# Fitting a minibinder to a charged helical face of 5-formyltetrahydrofolate cyclo-ligase

This site mixes small hydrophobic patches with arginines and glutamates, so a binder has to cover nonpolar surface without leaving the neighbouring charges cut off from water and unpaired. The target is 5-formyltetrahydrofolate cyclo-ligase from Candidatus Cryptobacteroides sp., and the binder is a 71-residue, three-helix minibinder. All structures and outcomes here are computed, with no experiment to confirm them.

Target sequence: MCREYSVSEAKRAIRARIRTLREASVGCDSSPVVRRIRELDLWKQASTVLLYHPLKGEVDLGALFRSPGKRIALPLVEGDDLLLKEYVPGTLVRGYAGIMEPPVSAPDIEPSEIDFAIIPGVAFDPMCHRLGRGRGFYDRLLTGLQCPLAGVAYSWQMVEAVPTDPWDISLDLVVTDSDCYSVR

Starting binder: MSEELQRELGFTANEVKLFGKAVIKSGKKFSEFLESGNTDPKQYQYLRDEHILAVELYAAGVKIYNERKNQ

The predicted pose of the binder on its target:
């Protein structure tokens, strides 16, 4: 009789699967994801949008950074937290872990100003659960937001079911290169 | 790697296909390393371990997906 395994063990197993698939999926095309985001009413209606600068293997939303009529917020790592800074073209700098970040001198954006948040993850499922890297940065940030939350991913980051803890944040939608998933 | 955990998590048909691709790609990388004359033991271990993991996930995926499909 096998014992039940913990949510943490299940999360680690999914992260290992995704790492293996990332190594196999080099060069995925981000443009269908960008197109699907531009077609969303949530995107069209939002004035201030949280985006991210992609790590290797994440969907590249760089084409959205210079969207007319939008103010783009990007995260800056400060200690254990993420601060939100306005994206100003040509001003990104290399941060602590080699991640491109806005400079400290960039204008602050308060979480309450964000109209629509688009975030990365390790894996997602069709019920819009999100598995992160396990550091809690986005989990803490997202708890403070009062706007719609979208995950973006390549289709190979979709799993049957993301293991969840009671405190994990669920998203409103997930956009991939092949599909869009919505809980509502 | 726990087969029981992998069975609880499940595998989609697409996942099995992608793990098959991962086996081929990781095997190619490892073979190229061996043929290169590079003797770095850390890179050897990394590439071997990546290939072994891909093979294990593919084998588990095929087994578990077929079990669910045949119920």
């Amino acid at each position: 009789m096998c014992r039940e395994y913990s949510v943490s063990e299940a999360k680690r197993a999914i992260r290992a699967r995704i790492r293996t698939l990332r190594e196999a999926s080099v060069g995925c095309d981000s443009s269908p994801v960008v197109r699907r985001i531009r077609e969303l009413d949530l995107w069209k209606q939002a004035s201030t949008v949280l985006l991210y600068h992609p790590l290797k293997g994440e969907v590249d939303l760089g084409a959205l950074f210079r969207s007319p009529g939008k103010r783009i917020a990007l995260p800056l790592v400060e200690g254990d937290d993420l601060l939100l800074k306005e994206y100003v073209p040509g001003t990104l700098v290399r941060g602590y872990a080699g991640i491109m970040e806005p400079p400290v001198s960039a204008p602050d954006i308060e979480p309450s100003e964000i109209d629509f948040a688009i975030i990365p993850g390790v894996a997602f499922d069709p019920m819009c659960h999100r598995l992160g890297r396990g550091r809690g940065f986005y989990d803490r940030l997202l708890t403070g937001l009062q706007c719609p939350l979208a995950g973006v991913a390549y289709s190979w980051q979709m799993v049957e079911a993301v293991p969840t803890d009671p405190w994990d944040i669920s998203l409103d939608l997930v956009v991939t290169d092949s599909d869009c998933y919505s809980v509502r | 790697m726990s087969e029981e955990l992998q069975r609880e998590l499940g595998f989609t048909a697409n996942e099995v296909k992608l793990f098959g691709k991962a086996v081929i790609k990781s095997g190619k990388k490892f073979s190229e390393f061996l043929e290169s004359g590079n003797t770095d033991p850390k890179q050897y271990q990394y590439l071997r371990d990546e290939h072994i993991l891909a093979v294990e996930l593919y084998a588990a995926g095929v087994k578990i997906y077929n079990e669910r499909k045949n119920q």

Initially, binder helix 1 lies against target Tyr5, Ala10, Ala13 and Ile14. Helix 2 covers target Leu21, Ala24 and Trp156, while helix 3 forms salt bridges with target Arg19 and Glu160. All three helices touch target Arg17. Each step applies its swaps to the running best.

## Helix 1 and the edges of the site

Step 1, E4F+L9A+G10I, gives a far worse predicted binder, with no reliable placement on the target. Binder Glu4 has no steady contact to lose, but Leu9 rests against target Ile14 and Arg17, and binder Gly10 makes a backbone hydrogen bond to that arginine. Alanine may leave a gap, and isoleucine may strain the loop, though neither effect is isolated.

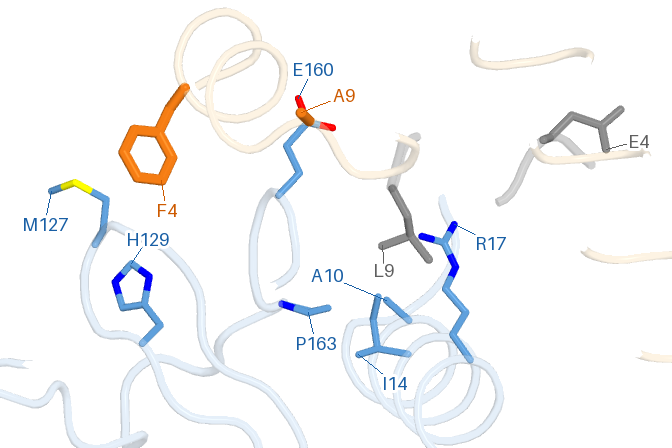
L9A and E4F are overlaid on the earlier pose, with old side chains gray, new ones orange and target residues, including Ile14, Arg17 and Glu160, blue. These views use one predicted model apiece and draw its polar contacts as dashes; some don't hold up in repeat predictions, and the text doesn't count them.

In step 2, S2D+K25V makes the binder stickier toward the target in the prediction. Binder Ser2 has no steady partner, whereas Asp2 forms a salt bridge with target Arg3. Binder Val25 gives up lysine's hydrogen bond to the backbone of target Ala24 but still touches that residue, a reasonable match of small nonpolar groups. Either swap could be responsible, and both carry forward.

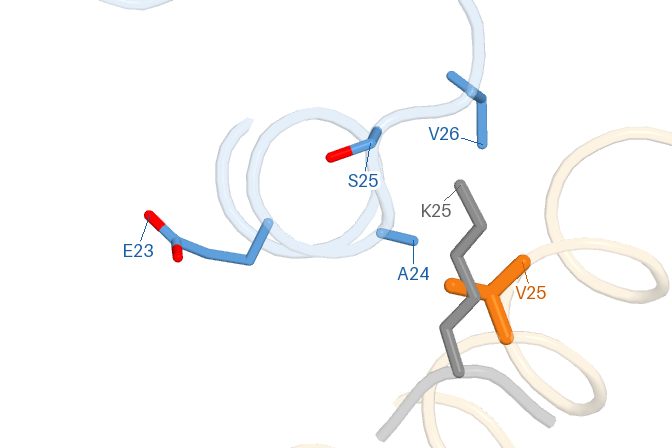
K25V is shown beside target Glu23, Ala24 and Ser25.

## Helix 2 and the patch around target Leu21

Following L18R+V25Y+E50R in step 3, the modelled complex shows severely impaired binding and has no dependable geometry. Binder Leu18 normally sits against target Leu21 and Trp156, probably a poor place for a charge. Binder Tyr25 also adds bulk near target Ala24, and Arg50 replaces a glutamate that by now only grazes target Glu23. The blame cannot be apportioned.

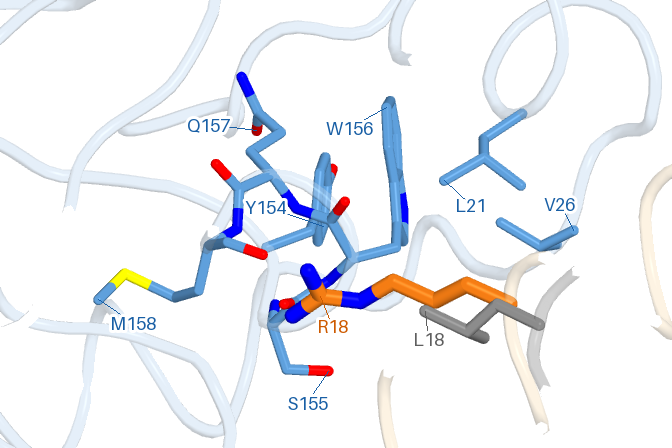
L18R is overlaid on the earlier pose near target Leu21, Ser155 and Trp156.

The interface after step 4, L18V+N38D, is predicted to be about as stable as before. Binder Val18 retains leucine's contacts with target Leu21 and Trp156, and binder loop position 38 has no steady contact either way. Binder Asn14 gains a hydrogen bond to the backbone of target Ser155, and binder Glu15 meets target Val159, without net benefit. Neither swap is kept.

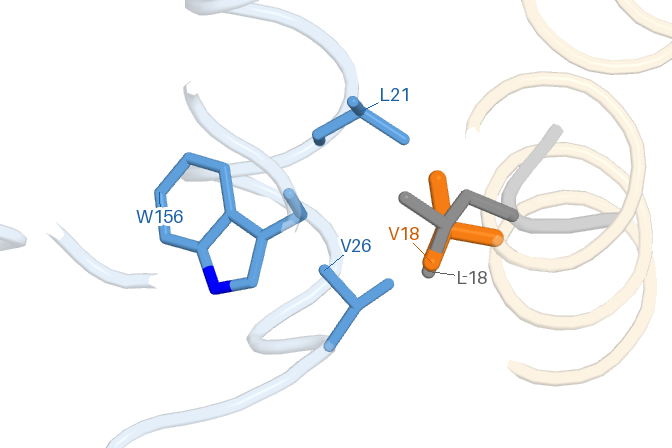
L18V is shown with target Leu21, Val26 and Trp156.

The binder with L18V+S26T, step 5, is expected to underperform the running best. Valine again reaches target Leu21 and Trp156, and binder Glu15 again meets target Val159, but binder Leu5 loses target Glu9. Neither serine nor threonine at binder position 26 holds a target contact. Threonine's branching may suit helix 2 less well, but the contacts offer no clear explanation.

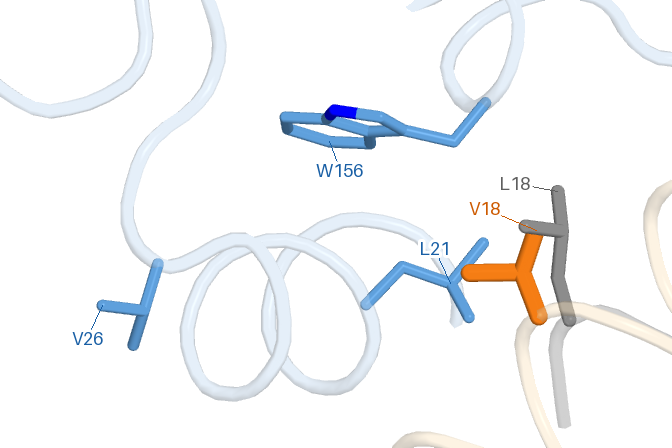
L18V appears among target Leu21, Val26 and Trp156.

With F11D+F19Q installed in step 6, the design is predicted to be a far inferior binder, and its position becomes uncertain. In the running best, binder Phe11 leans on target Arg17 from the loop, while binder Phe19 covers target Arg17, Thr20 and Leu21. Two polar replacements presumably strip too much nonpolar cover from that helix.

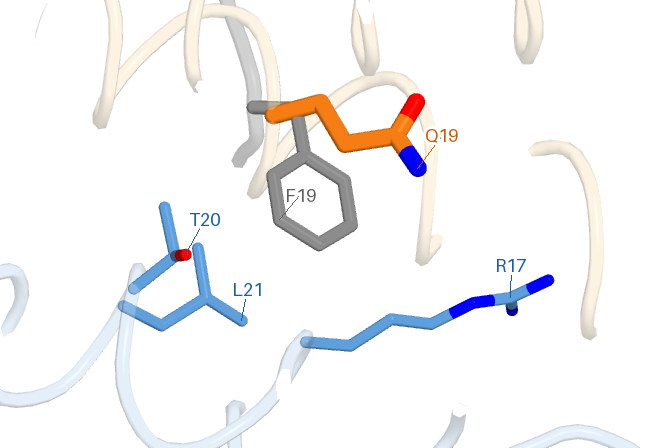
F19Q is overlaid on the earlier pose beside target Arg17, Thr20 and Leu21.

## The binder's N-terminal end and target Tyr5

Step 7, L5I+L18V+A22G, yields a far worse computed binder with no settled binding mode. Binder Leu5 ordinarily spans target Tyr5, Glu9, Ala10 and Ala13, while binder Ala22 just brushes target Thr20, Leu21 and Ala24. Since L18V is tolerated in step 4, likelier causes are the altered shape at position 5 and a glycine loosening helix 2.

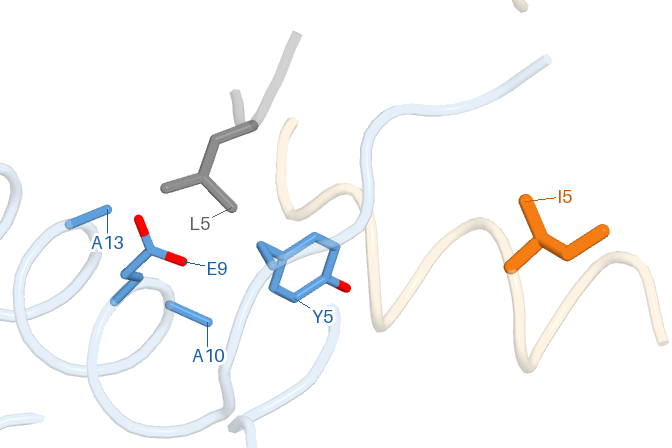
L5I is overlaid on the earlier pose with target Tyr5, Glu9, Ala10 and Ala13.

In step 8, L5I+V25F leaves the modelled binder less sticky toward the target. Binder Ile5 keeps target Tyr5 and Glu9 but loses Ala10 and Ala13, suggesting that leucine's shape fits better. Binder Phe25 touches target Glu23 as well as Ala24, yet binder Lys29 loses its hydrogen bond to that glutamate's backbone. Either loss could matter.

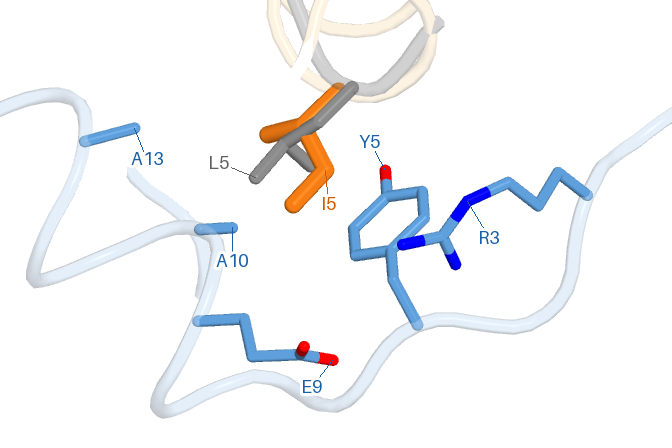
L5I is shown near target Tyr5, Glu9, Ala10 and Ala13.

Following L5G+E50Q in step 9, predicted binding is greatly impaired, and no trustworthy arrangement emerges. Glycine removes the side chain that covers the patch around target Tyr5, and it also tends to destabilize helices. That seems costlier than altering binder Glu50's faint contact with target Glu23, though the swaps are not tested separately.

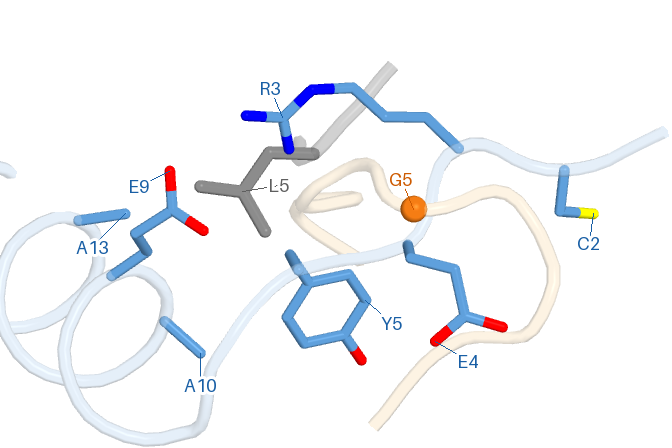
L5G is overlaid on the earlier pose near target Tyr5, Ala10 and Ala13.

After D2E+K21E in step 10, the computed interface is much less stable. Binder Glu2 keeps aspartate's charge but not its salt bridge to target Arg3, and binder Glu8 loses touch with target Tyr5. Side-chain length may therefore matter at position 2. Binder position 21, on helix 2, has no steady contact before or after, although its charge reversal could act indirectly.

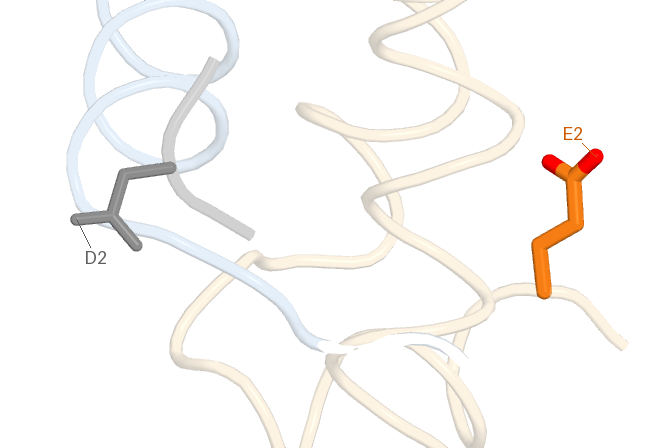
D2E is shown with the old binder laid onto the new pose and no target residue close enough to draw.

## Helices 2 and 3 along target Arg19 to Glu23

The binder with F19L+R48L+E50R, step 11, is predicted to outbind the running best. Where binder Glu50 only skims target Glu23, Arg50 forms a salt bridge with it, hydrogen-bonds to target Thr20 and lies along target Arg19. These contacts plausibly offset having two positive charges close together. Binder Tyr46 also gains a hydrogen bond to target Arg19.

On helix 2, binder Leu19 keeps only target Leu21 among phenylalanine's partners, and binder Leu18 loses that same residue. Binder position 48 stays without a steady contact. All three swaps carry forward. Arg50 offers the clearest chemical explanation, which suggests that the trouble in step 3 comes from its companions there.

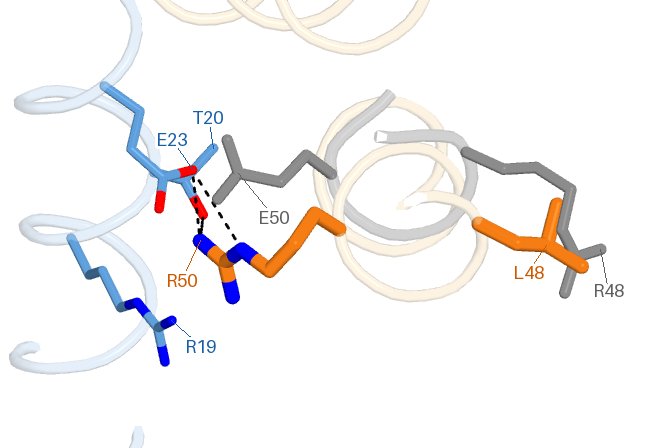
E50R and R48L are shown with target Arg19, Thr20 and Glu23.

With L18V+L53I installed in step 12, the design is expected to be a superior binder, and both swaps are kept. Binder Val18 touches target Leu21 and Trp156, where leucine now reaches only the tryptophan. Binder Thr12 meets target Val159 and binder Asn14 hydrogen-bonds to the backbone of target Ser155, although binder Leu5 loses target Glu9.

Binder Ile53, like leucine, hardly reaches target Thr20. Because the earlier variants carrying L18V bring no gain, any benefit from valine probably depends on Ile53 or on the swaps from step 11.

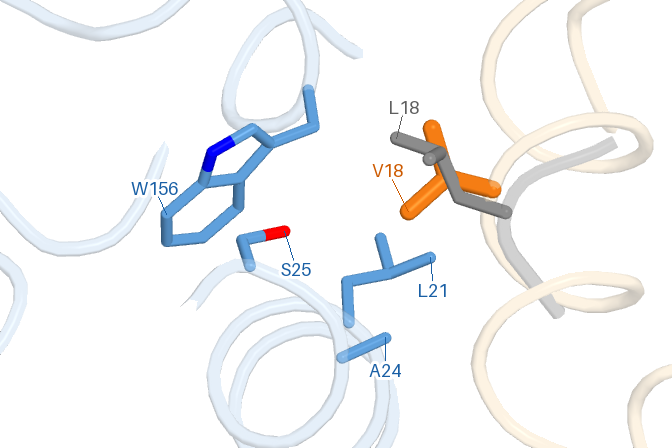
L18V is shown with target Leu21, Ala24, Ser25 and Trp156.

Step 13, L19H+R50D, produces a far worse predicted binder in a shifted pose. Binder Asp50 pairs with target Arg19 but gives up target Thr20 and Glu23, and binder His19 loses target Leu21. The contacts from binder Thr12, Asn14 and Tyr46 disappear too. One attractive charge pair apparently cannot make up for the wider losses.

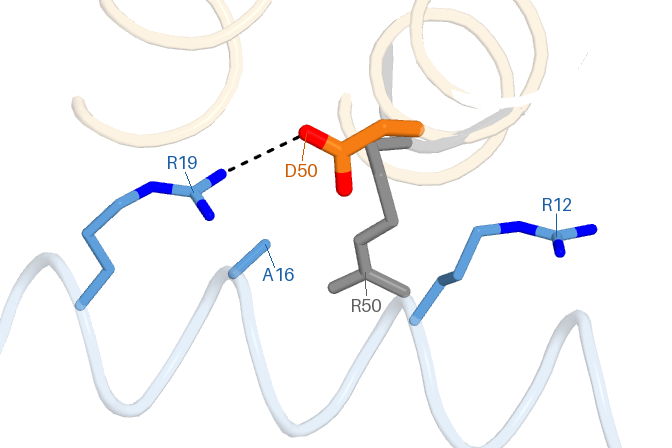
R50D is shown near target Arg12, Ala16 and Arg19, with the old binder laid onto the new pose.

In step 14, N14T+R50H is predicted to render the binder far less sticky, with no convincing docked position. Histidine is shorter than arginine and mostly neutral, so it is unlikely to reproduce the links to target Thr20 and Glu23. Threonine may also forfeit binder Asn14's hydrogen bond to target Ser155.

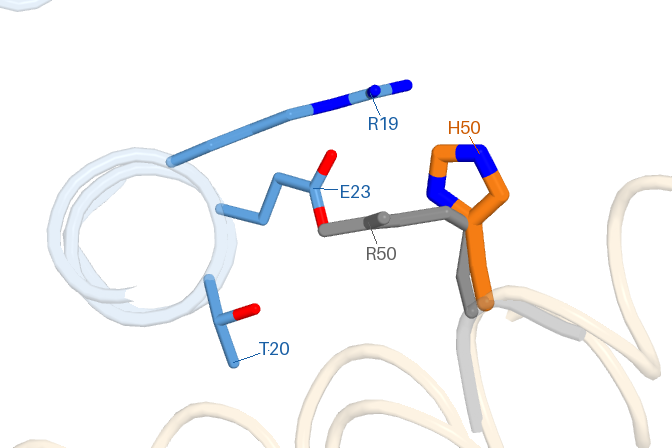
R50H is overlaid on the earlier pose beside target Arg19, Thr20 and Glu23.

## The loop after helix 1 and the edge at target Ala24

Following G10D+V25I in step 15, computed binding is sharply impaired and the complex is poorly defined. As in step 1, replacing binder Gly10 may disturb the loop shape that presents its backbone to target Arg17. Binder Ile25 adds just one carbon near target Ala24, but crowding there cannot be excluded. Neither swap is kept.

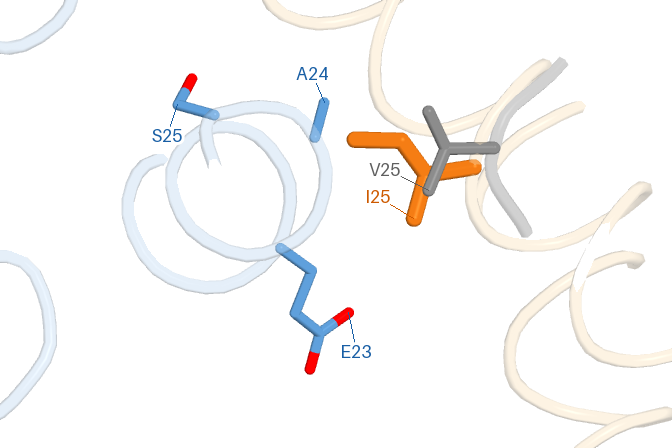
V25I is overlaid on the earlier pose near target Glu23, Ala24 and Ser25.

## The whole interface

The overall best is the design from step 12, carrying S2D+L18V+F19L+K25V+R48L+E50R+L53I. It is predicted to bind far better than the start, with a confidently modelled interface.

Final binder: MDEELQRELGFTANEVKVLGKAVIVSGKKFSEFLESGNTDPKQYQYLLDRHIIAVELYAAGVKIYNERKNQ

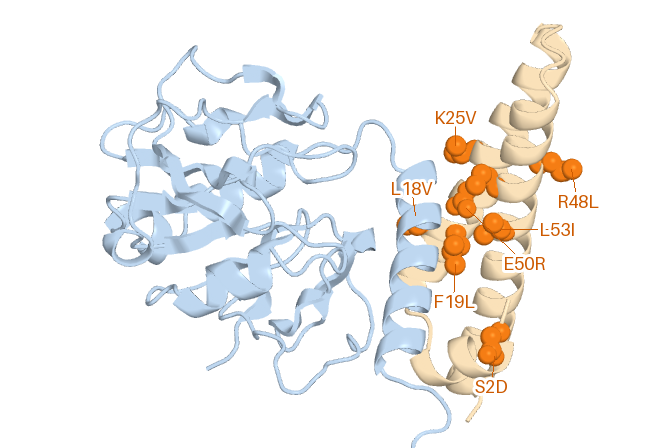
The final complex shows the target in pale blue and the binder in pale orange, with side chains that differ from the start as orange spheres.

The predictions favor aliphatic side chains on this target's nonpolar patches. Binder Leu5 covers target Tyr5, Ala10 and Ala13, and binder Leu9 covers target Ile14. Binder Val18 and Leu19 share target Leu21, with the valine also reaching target Trp156, while binder Val25 meets target Ala24.

They also favor surrounding target Arg17 with hydrogen bonds from binder Gln6 and the Gly10 backbone, a salt bridge from Glu15, and nonpolar cover from Phe11 and Leu57. At binder position 50, the preferred side chain is a long, positive one that reaches target Thr20 and Glu23. Around the rim, binder Asp2 ends up hydrogen-bonded to target Tyr5, binder Asn14 engages the backbone of target Ser155, and binder Arg68 pairs with target Glu160.

The predictions disfavor variants that replace binder Gly10, Leu5 or Asp2, trim Leu9, put polar or charged groups at positions 11, 18 or 19, enlarge Val25 or shorten Arg50. Every step combines swaps, so each of these single-position preferences remains an inference.